# Fitting a minibinder to the loops of a DUF569 protein

How can a small helical protein cover exposed hydrophobic side chains while satisfying the polar and charged groups beside them? That is the problem posed by this site, built largely of loops, on a DUF569 domain-containing protein from rosids.

Target sequence: MEFFNKAKAVRLRSHLGKYLLPDEDQETVRQSRNGSSQGARWKVEFVQGDNHLIRLKSIYNKYLTASGEPFLLGMTGNKVLQTIPLSRNDGFTEWEPINDRFRVKFRARNGQLLRANGGPPPWRNSVTHDIPHRTATQDWVLWGVDLIEILEPDLSNFSHDSERSQHSDKGSASLITHNFKHAFGREARFL

Starting binder: NSDVLKGMSRSQQEKVLNVVLDVHEGKMSPSRAIKALRKLLRDEGDDISDKAKRRIRQLIRAFQ

Co-folded model of the target and the binder:
């Protein structure tokens, strides 16, 4: 018999009603109208010692990253990627959720915001991090957040005396739920 | 924060940036942006470095 834990994940909806997806290349990310894709589910990990910061993990087990790679010569920000960070020099994987009414901004450690680009190619479906320069695009850093529960195998049951481990899982799930409500506010849309 | 447009005047850099931002925001079509950037190269190219000209041509290709 397998055991499962409930984990918290999110779908992130842009101002265009598209969802943040990891690309199949396992390096880039994009916007897509396919919100039912499993790729639209980003696992939330809270930063130890700072419950105001999160990491977002794709189905490829890579982290949403504010990279240093310029988009369009750096004129409209830098690329957001999915990465496995090896050091602090590999970009920023820690994001601060900032409530703005019924939407959320995501601020990376460099102070820049997760941005869903509108417009024609090369911007169509792209995602960058930037500081908005003009009023016309101020909404492009606003994200709708759908809260999702994901079942994961409970590996703690495989590594211990079977009689004694259940209390730690319940405590972890309760702490995760508490931190989740703190980070995203009480009004985030549950699915 | 980039040096990508070094080799042109501040006025020329502002023209290029405004074209890019106007296309991004839907205020200018990609076709009109291509024409504006080609006009800049034609009319002011003698005052623009070869490196900056290559960057402007990259932008033109990106809008095609």

All structures and binding changes described here are computed predictions, not measurements. Each variant is made from the parent, meaning the best design so far. Swaps are always in the 64-residue binder, and residues numbered 72 or higher belong to the target.

## The helical face

The first variant changes leucine 17 to asparagine, valine 20 to alanine, leucine 59 to isoleucine and phenylalanine 63 to leucine. Together, the original residues cover the target's Leu72, Leu73, Met75, Pro122 and Trp123. The variant's affinity is estimated to be far lower than the parent's. Asn17 only grazes Met75, Ala20 loses Trp123, Ile59 loses Leu72 and Leu63 loses Pro122. Thinner hydrophobic coverage is the likely cause, though no single swap can be blamed.

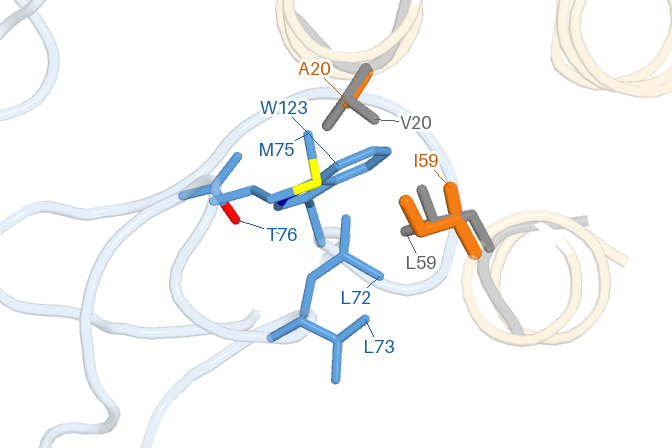
Leucine 59 to isoleucine and valine 20 to alanine near Leu72, Met75 and Trp123, with old side chains gray, new ones orange and target residues blue. Here and below, any dashes link polar atoms that lie close in one sampled model; some don't hold up in repeat predictions, and the text doesn't count them.

Next come serine 11 to lysine and histidine 24 to glutamine. Ser11 has no lasting target contact, while His24 hydrogen-bonds to Asn117 and lies against Thr76, Trp123 and Trp140. Computationally, this variant binds more favorably than the parent and replaces it. Gln24 keeps the hydrogen bond and both tryptophans, and elsewhere Val16 gains Met75 while Pro30 loses Pro120. Since Lys11 finds no partner, the flexible amide may be the better fit, but the swaps are not tested separately.

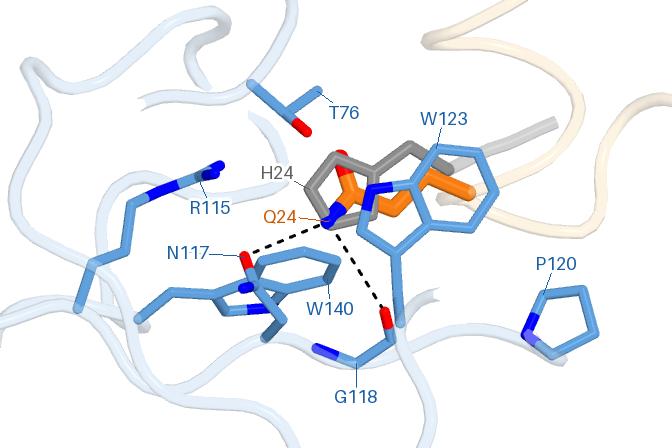
Histidine 24 to glutamine among the target's Asn117, Trp123 and Trp140.

The next swaps are valine 4 to alanine, glutamate 25 to aspartate, aspartate 43 to glutamate and arginine 55 to asparagine. Val4 rests on Leu73, which Arg55 brushes. Glu25 forms a salt bridge with Arg134 and touches Thr137, while Asp43 has no steady contact. Predicted affinity stands above the parent's, and all four swaps carry forward. Asp25 keeps the salt bridge, Ala4 and Asn55 both meet Leu73, and Glu43 stays unengaged. Removing a positive charge may suit this arginine-bearing site, as may the closer fit at position 55.

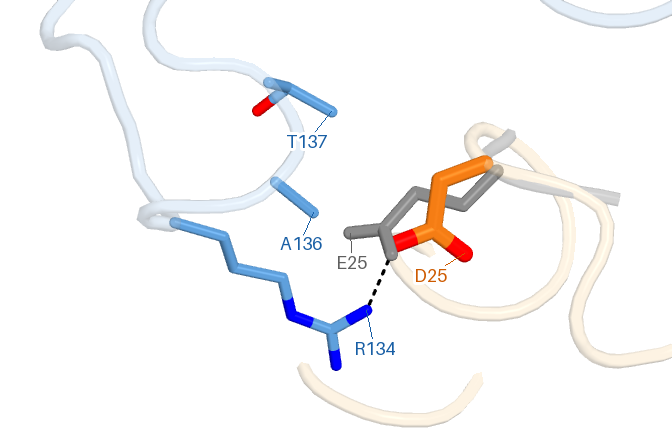
Glutamate 25 to aspartate beside the target's Arg134, Ala136 and Thr137.

Another variant combines valine 16 to tyrosine, valine 23 to asparagine, asparagine 55 to tryptophan and glutamine 58 to isoleucine. Val16 touches Met75, Val23 meets Pro120 and Trp123, and Asn55 and Gln58 lie against Leu73. Affinity is estimated to be far lower than the parent's. No reliable bound arrangement emerges, so crowding by the new rings and a polar group facing Trp123 are only possible explanations.

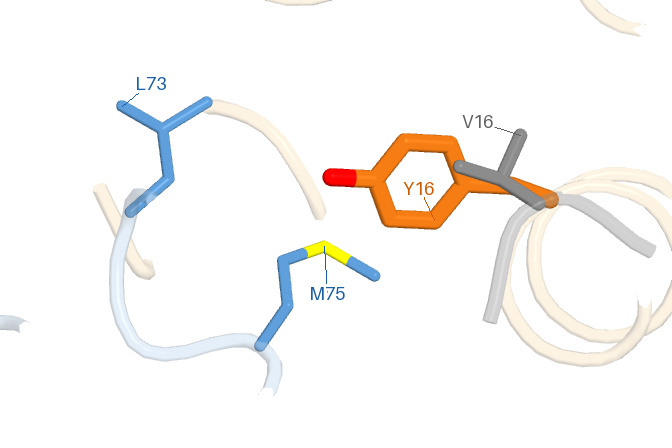
Valine 16 to tyrosine near the target's Leu73 and Met75, with the variant laid onto the parent's pose.

## Around the target's Arg134 and Asn117

Asparagine 18 to glutamine is paired with glutamine 24 to alanine, aspartate 25 to asparagine and leucine 59 to phenylalanine. In the parent, Asn18 and Asp25 engage Arg134, Gln24 bonds to Asn117, and Leu59 contacts Leu72, Leu73 and Met75. Computationally, the variant binds far less favorably than the parent. Its placement is uncertain, but alanine has no side-chain hydrogen bond to offer and asparagine has no charge, so weaker polar anchoring is plausible.

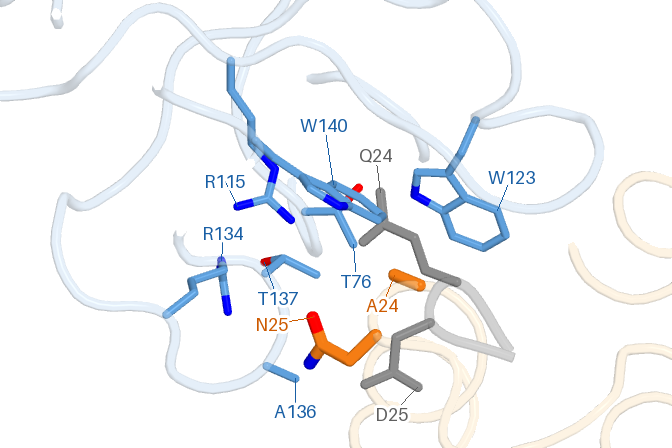
Glutamine 24 to alanine and aspartate 25 to asparagine near the target's Trp123, Arg134 and Trp140.

Now consider valine 16 to leucine, asparagine 18 to alanine, aspartate 22 to proline and alanine 62 to lysine. Val16 touches Met75, Asn18 and Asp22 hold Arg134, and Ala62 skims Leu72, Pro121 and Pro122. Modelled affinity stands far below the parent's. Leu16 keeps Met75 and Lys62 reaches Leu72, but Ala18 and Pro22 release Arg134, and Leu21's backbone hydrogen bond to it disappears. Proline, lacking a backbone NH, may also distort the first helix.

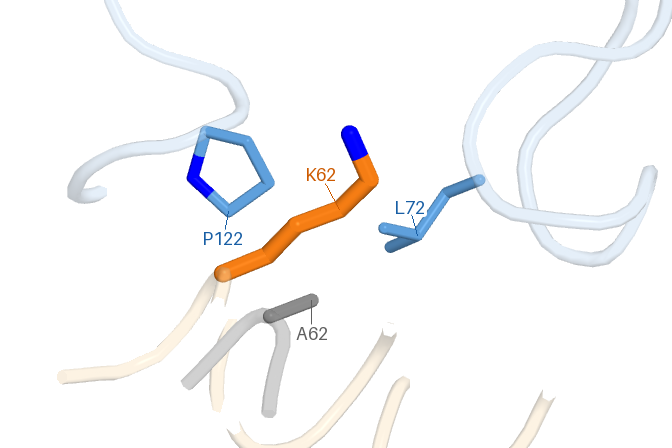
Alanine 62 to lysine beside the target's Leu72 and Pro122.

The following variant carries asparagine 1 to isoleucine, asparagine 18 to aspartate, glutamine 24 to proline and phenylalanine 63 to leucine. Asn1 has no steady partner, Asn18 bonds to Arg134, Gln24 bonds to Asn117, and Phe63 covers Pro122 and Trp123. Estimated affinity is far lower than the parent's. Asp18 gains a salt bridge to Arg134, but Pro24 loses Asn117, Leu63 loses Pro122, and Leu21's backbone bond goes. The missing hydrogen bonds and a proline in the helix probably outweigh the new charge pair.

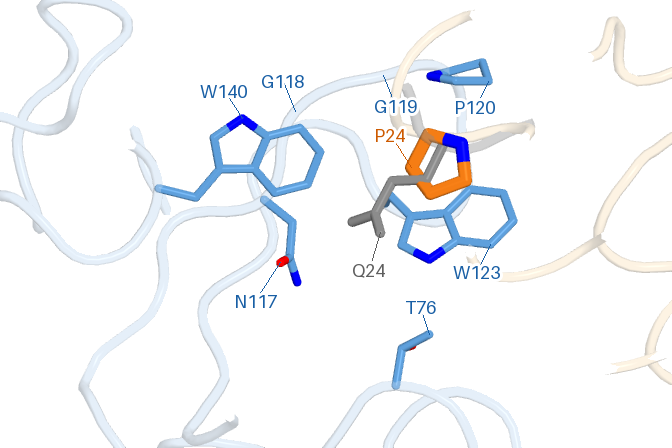
Glutamine 24 to proline among the target's Asn117, Trp123 and Trp140.

Leucine 5 to isoleucine comes with aspartate 22 to tryptophan, aspartate 25 to asparagine and phenylalanine 63 to tryptophan. Leu5 touches Met75, both aspartates pair with Arg134, and Phe63 meets Pro122 and Trp123. Computed binding is far less favorable than the parent's. Ile5 retains Met75 and Trp63 retains Trp123, but the salt bridges vanish and Leu21 leaves His133 and Arg134. Letting go of that target loop is the likeliest cost.

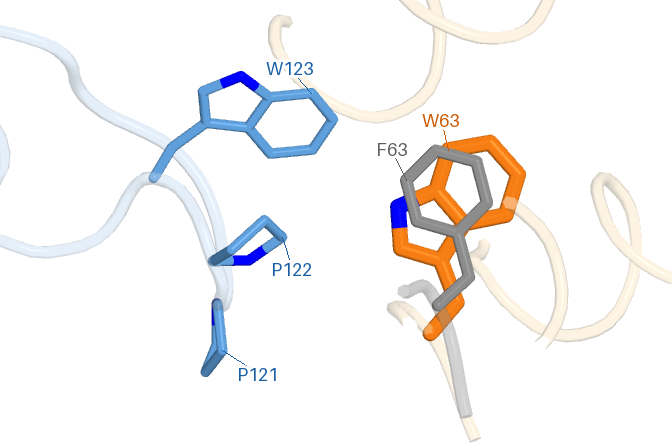
Phenylalanine 63 to tryptophan beside the target's Pro121, Pro122 and Trp123.

The next set is leucine 21 to asparagine, valine 23 to asparagine, leucine 59 to phenylalanine and alanine 62 to glutamine. Leu21 lies against His133 and Arg134, Val23 against Pro120 and Trp123, and Leu59 against Leu72, Leu73 and Met75, while Ala62 makes only glancing contact. Predicted affinity stands far below the parent's. There is no dependable pose to inspect, though burying polar amides where hydrocarbon used to sit may be costly.

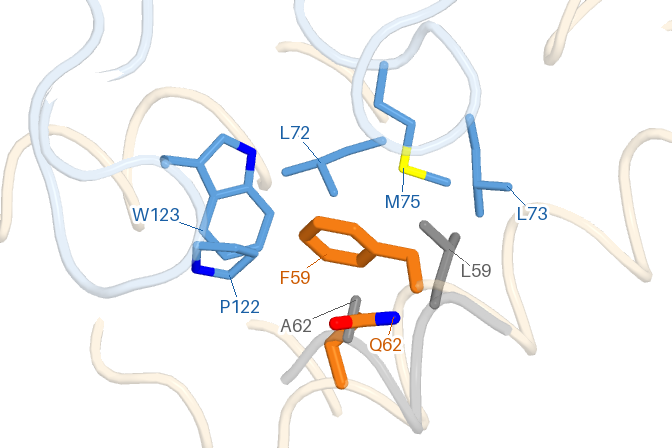
Leucine 59 to phenylalanine and alanine 62 to glutamine near the target's Leu72, Met75 and Pro122.

## The binder's ends and the center of the site

This variant makes the swaps serine 2 to proline, valine 19 to threonine, arginine 54 to glutamate and phenylalanine 63 to leucine. Ser2 hydrogen-bonds to Leu73's backbone, Phe63 covers Pro122 and Trp123, and the others lack steady contacts. Computationally, it binds more favorably and becomes the parent. Pro2 settles against Gly74 and Met75, Leu63 keeps Trp123, and Thr19 and Glu54 remain unengaged. The proline's packing or the more negative overall charge may help. Leu63 also appears in two rejected variants, which suggests that its companions were the trouble there.

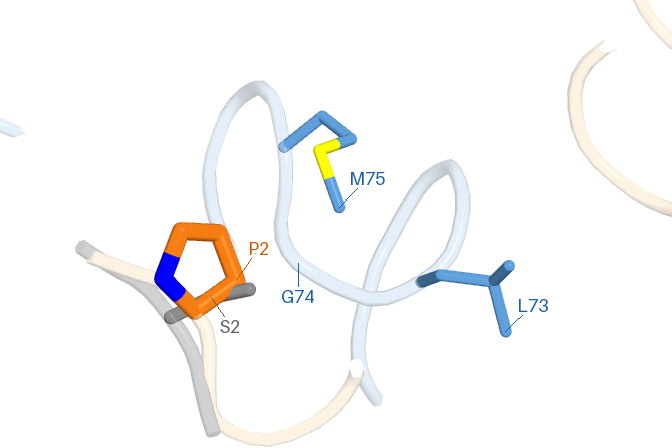
Serine 2 to proline beside the target's Leu73, Gly74 and Met75.

Next are alanine 4 to phenylalanine, leucine 21 to valine, aspartate 25 to arginine and alanine 62 to glutamine. Ala4 touches Leu73, Leu21 and Asp25 hold Arg134, and Ala62 skims Leu72 and the nearby prolines. Affinity is estimated to be far lower than the parent's. The binder cannot be placed with confidence, but Arg25 would be expected to repel the arginine that Asp25 attracts.

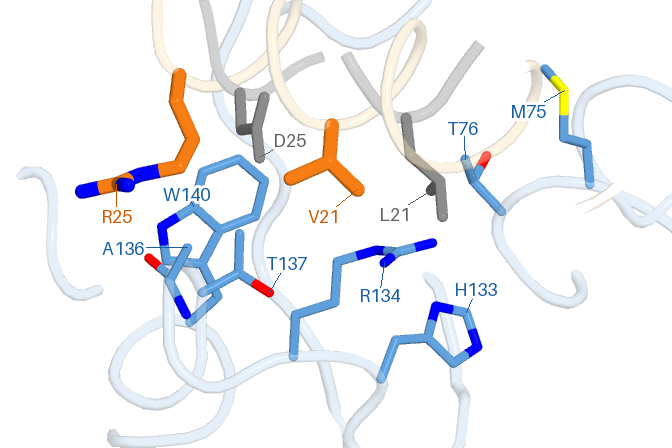
Leucine 21 to valine and aspartate 25 to arginine near the target's His133, Arg134 and Thr137.

Glutamine 24 to tyrosine is tried with lysine 27 to glutamate, proline 30 to glutamate and asparagine 55 to tryptophan. Gln24 bonds to Asn117 beside the tryptophans, Lys27 sits near the like-charged Arg134, Pro30 brushes Pro120 and Asn55 brushes Leu73. Computed binding is far less favorable than the parent's. No trustworthy pose results. The bulky aromatics may fail to fit, masking any benefit of reversing the charge at position 27.

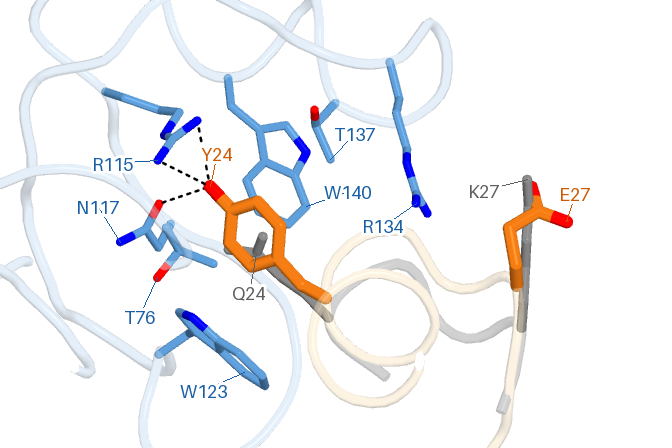
Glutamine 24 to tyrosine and lysine 27 to glutamate near the target's Asn117, Trp123 and Arg134.

A smaller variant changes proline 2 to tryptophan and glutamine 24 to methionine. Pro2 rests on Gly74 and Met75, and Gln24 contacts Asn117, Trp123 and Trp140. Predicted affinity stands below the parent's. Trp2 only grazes the proline's partners, while Met24 nestles against Thr76, Asn117 and both tryptophans without the hydrogen bond. Packing alone may not replace that bond, although either swap could be responsible.

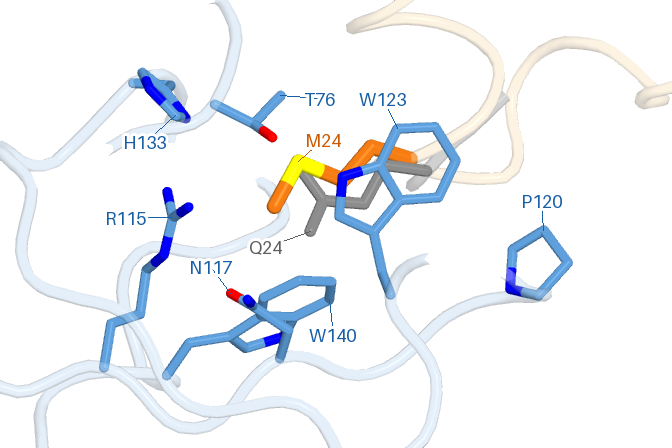
Glutamine 24 to methionine among the target's Thr76, Asn117, Trp123 and Trp140.

Another combines alanine 4 to valine, leucine 5 to proline, valine 23 to alanine and leucine 63 to methionine. Ala4 touches Leu73, Leu5 touches Met75, and Val23 and Leu63 meet Trp123. Its estimated affinity is lower than the parent's. Ala23 and Met63 still reach Trp123, but Pro2, Val4 and Pro5 all lose their hold. Proline at position 5 may steer the binder's N-terminal loop away from the target.

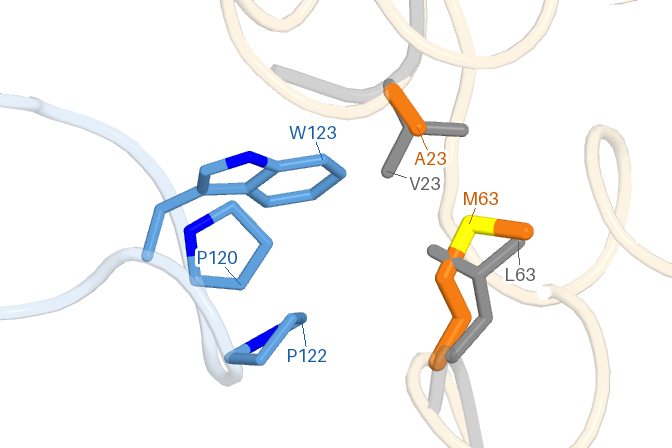
Valine 23 to alanine and leucine 63 to methionine near the target's Pro120, Pro122 and Trp123.

## The charged and hydrophobic flanks

Alanine 4 to valine returns alongside aspartate 22 to glutamate, aspartate 25 to alanine and lysine 27 to threonine. Ala4 meets Leu73, and both aspartates pair with Arg134, with Lys27 nearby. Computationally, the variant binds far less favorably than the parent. Val4 keeps Leu73 here, but neither Glu22 nor Ala25 holds Arg134, and Leu21's backbone bond is lost. These losses probably dominate, and they show that keeping a charge does not guarantee keeping its salt bridge.

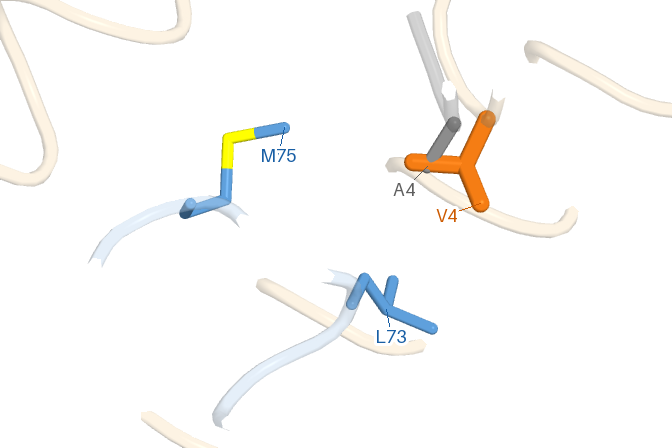
Alanine 4 to valine beside the target's Leu73 and Met75.

Neighboring swaps follow: leucine 21 to lysine and aspartate 22 to asparagine. Leu21 contacts His133 and Arg134, and Asp22 pairs with that arginine. Modelled affinity stands below the parent's. Lys21 still lies against Arg134 but brings a like charge, and Asn22 has no steady partner. Poorer electrostatics likely explain the drop, despite a new hydrogen bond from Gln24 to Arg134.

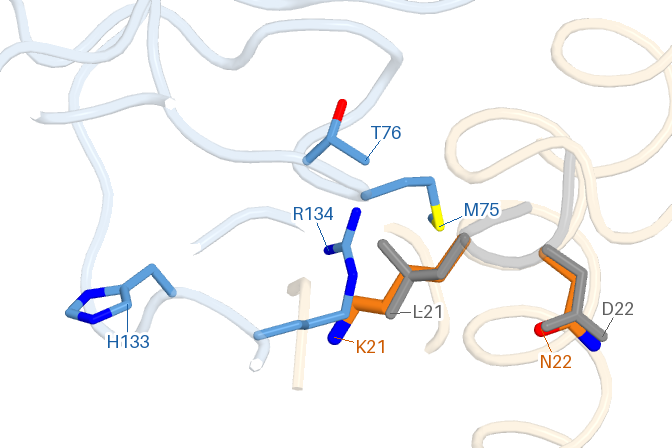
Leucine 21 to lysine and aspartate 22 to asparagine near the target's His133 and Arg134.

Proline 2 to glutamate is combined with lysine 27 to glycine, asparagine 55 to tyrosine and alanine 62 to serine. Pro2 covers Gly74 and Met75, Lys27 neighbors Arg134, and Asn55 and Ala62 touch the target lightly. Affinity is estimated to be far lower than the parent's. Tyr55 bonds to Leu73's backbone and presses against Leu73 and Met75, yet Glu2, Ala4 and Leu5 lose their packing and Leu21 loses its backbone bond. The local gain apparently cannot repay those losses.

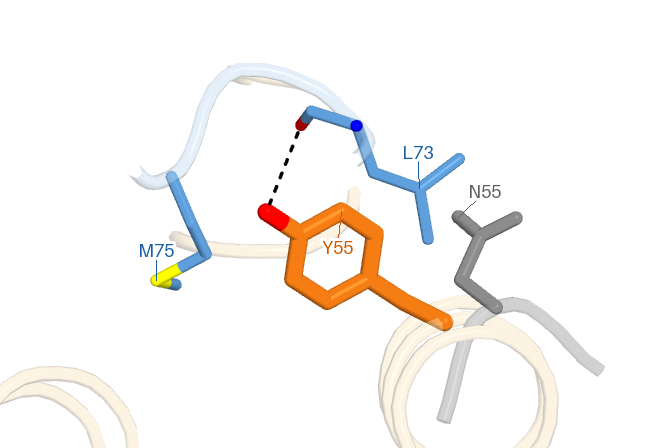
Asparagine 55 to tyrosine beside the target's Leu73 and Met75.

## The whole interface

The best design carries Pro2, Ala4, Lys11, Thr19, Gln24, Asp25, Glu43, Glu54, Asn55 and Leu63. It is predicted to bind far better than the starting binder, with a confidently modelled interface.

Its sequence: NPDALKGMSRKQQEKVLNTVLDVQDGKMSPSRAIKALRKLLREEGDDISDKAKENIRQLIRALQ

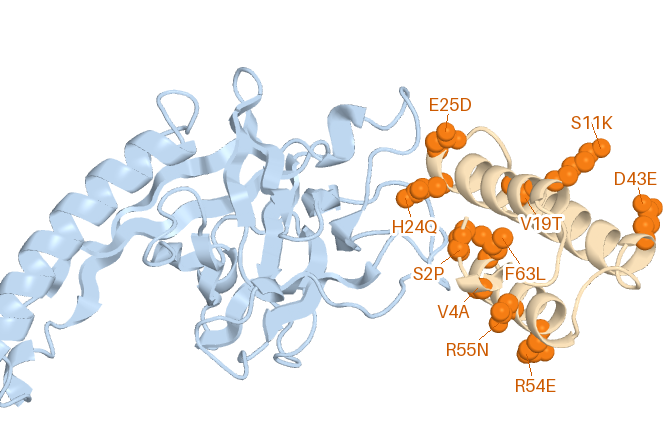
The final complex, with the target pale blue, the binder pale orange and side chains that differ from the start as orange spheres.

The predictions favor a first helix that holds the target's Arg134 with short acidic side chains at positions 22 and 25 and a leucine at 21. At position 24 they favor glutamine, which hydrogen-bonds to Asn117 while lying against Trp123 and Trp140. They also favor moderately sized aliphatic residues: Leu17, Val20 and Leu59 over the target's Leu72 to Met75 loop, and Val20, Val23 and Leu63 against Trp123. The binder's Pro2, Ala4 and Leu5 extend the cover over that same loop.

Because swaps come in groups, the cautions are inferences. The predictions argue against removing the acids or adding positive charge near Arg134, putting proline in the first helix, replacing hydrophobic contacts with asparagine, and adding large aromatics at the interface. A new contact is best judged together with what is lost elsewhere.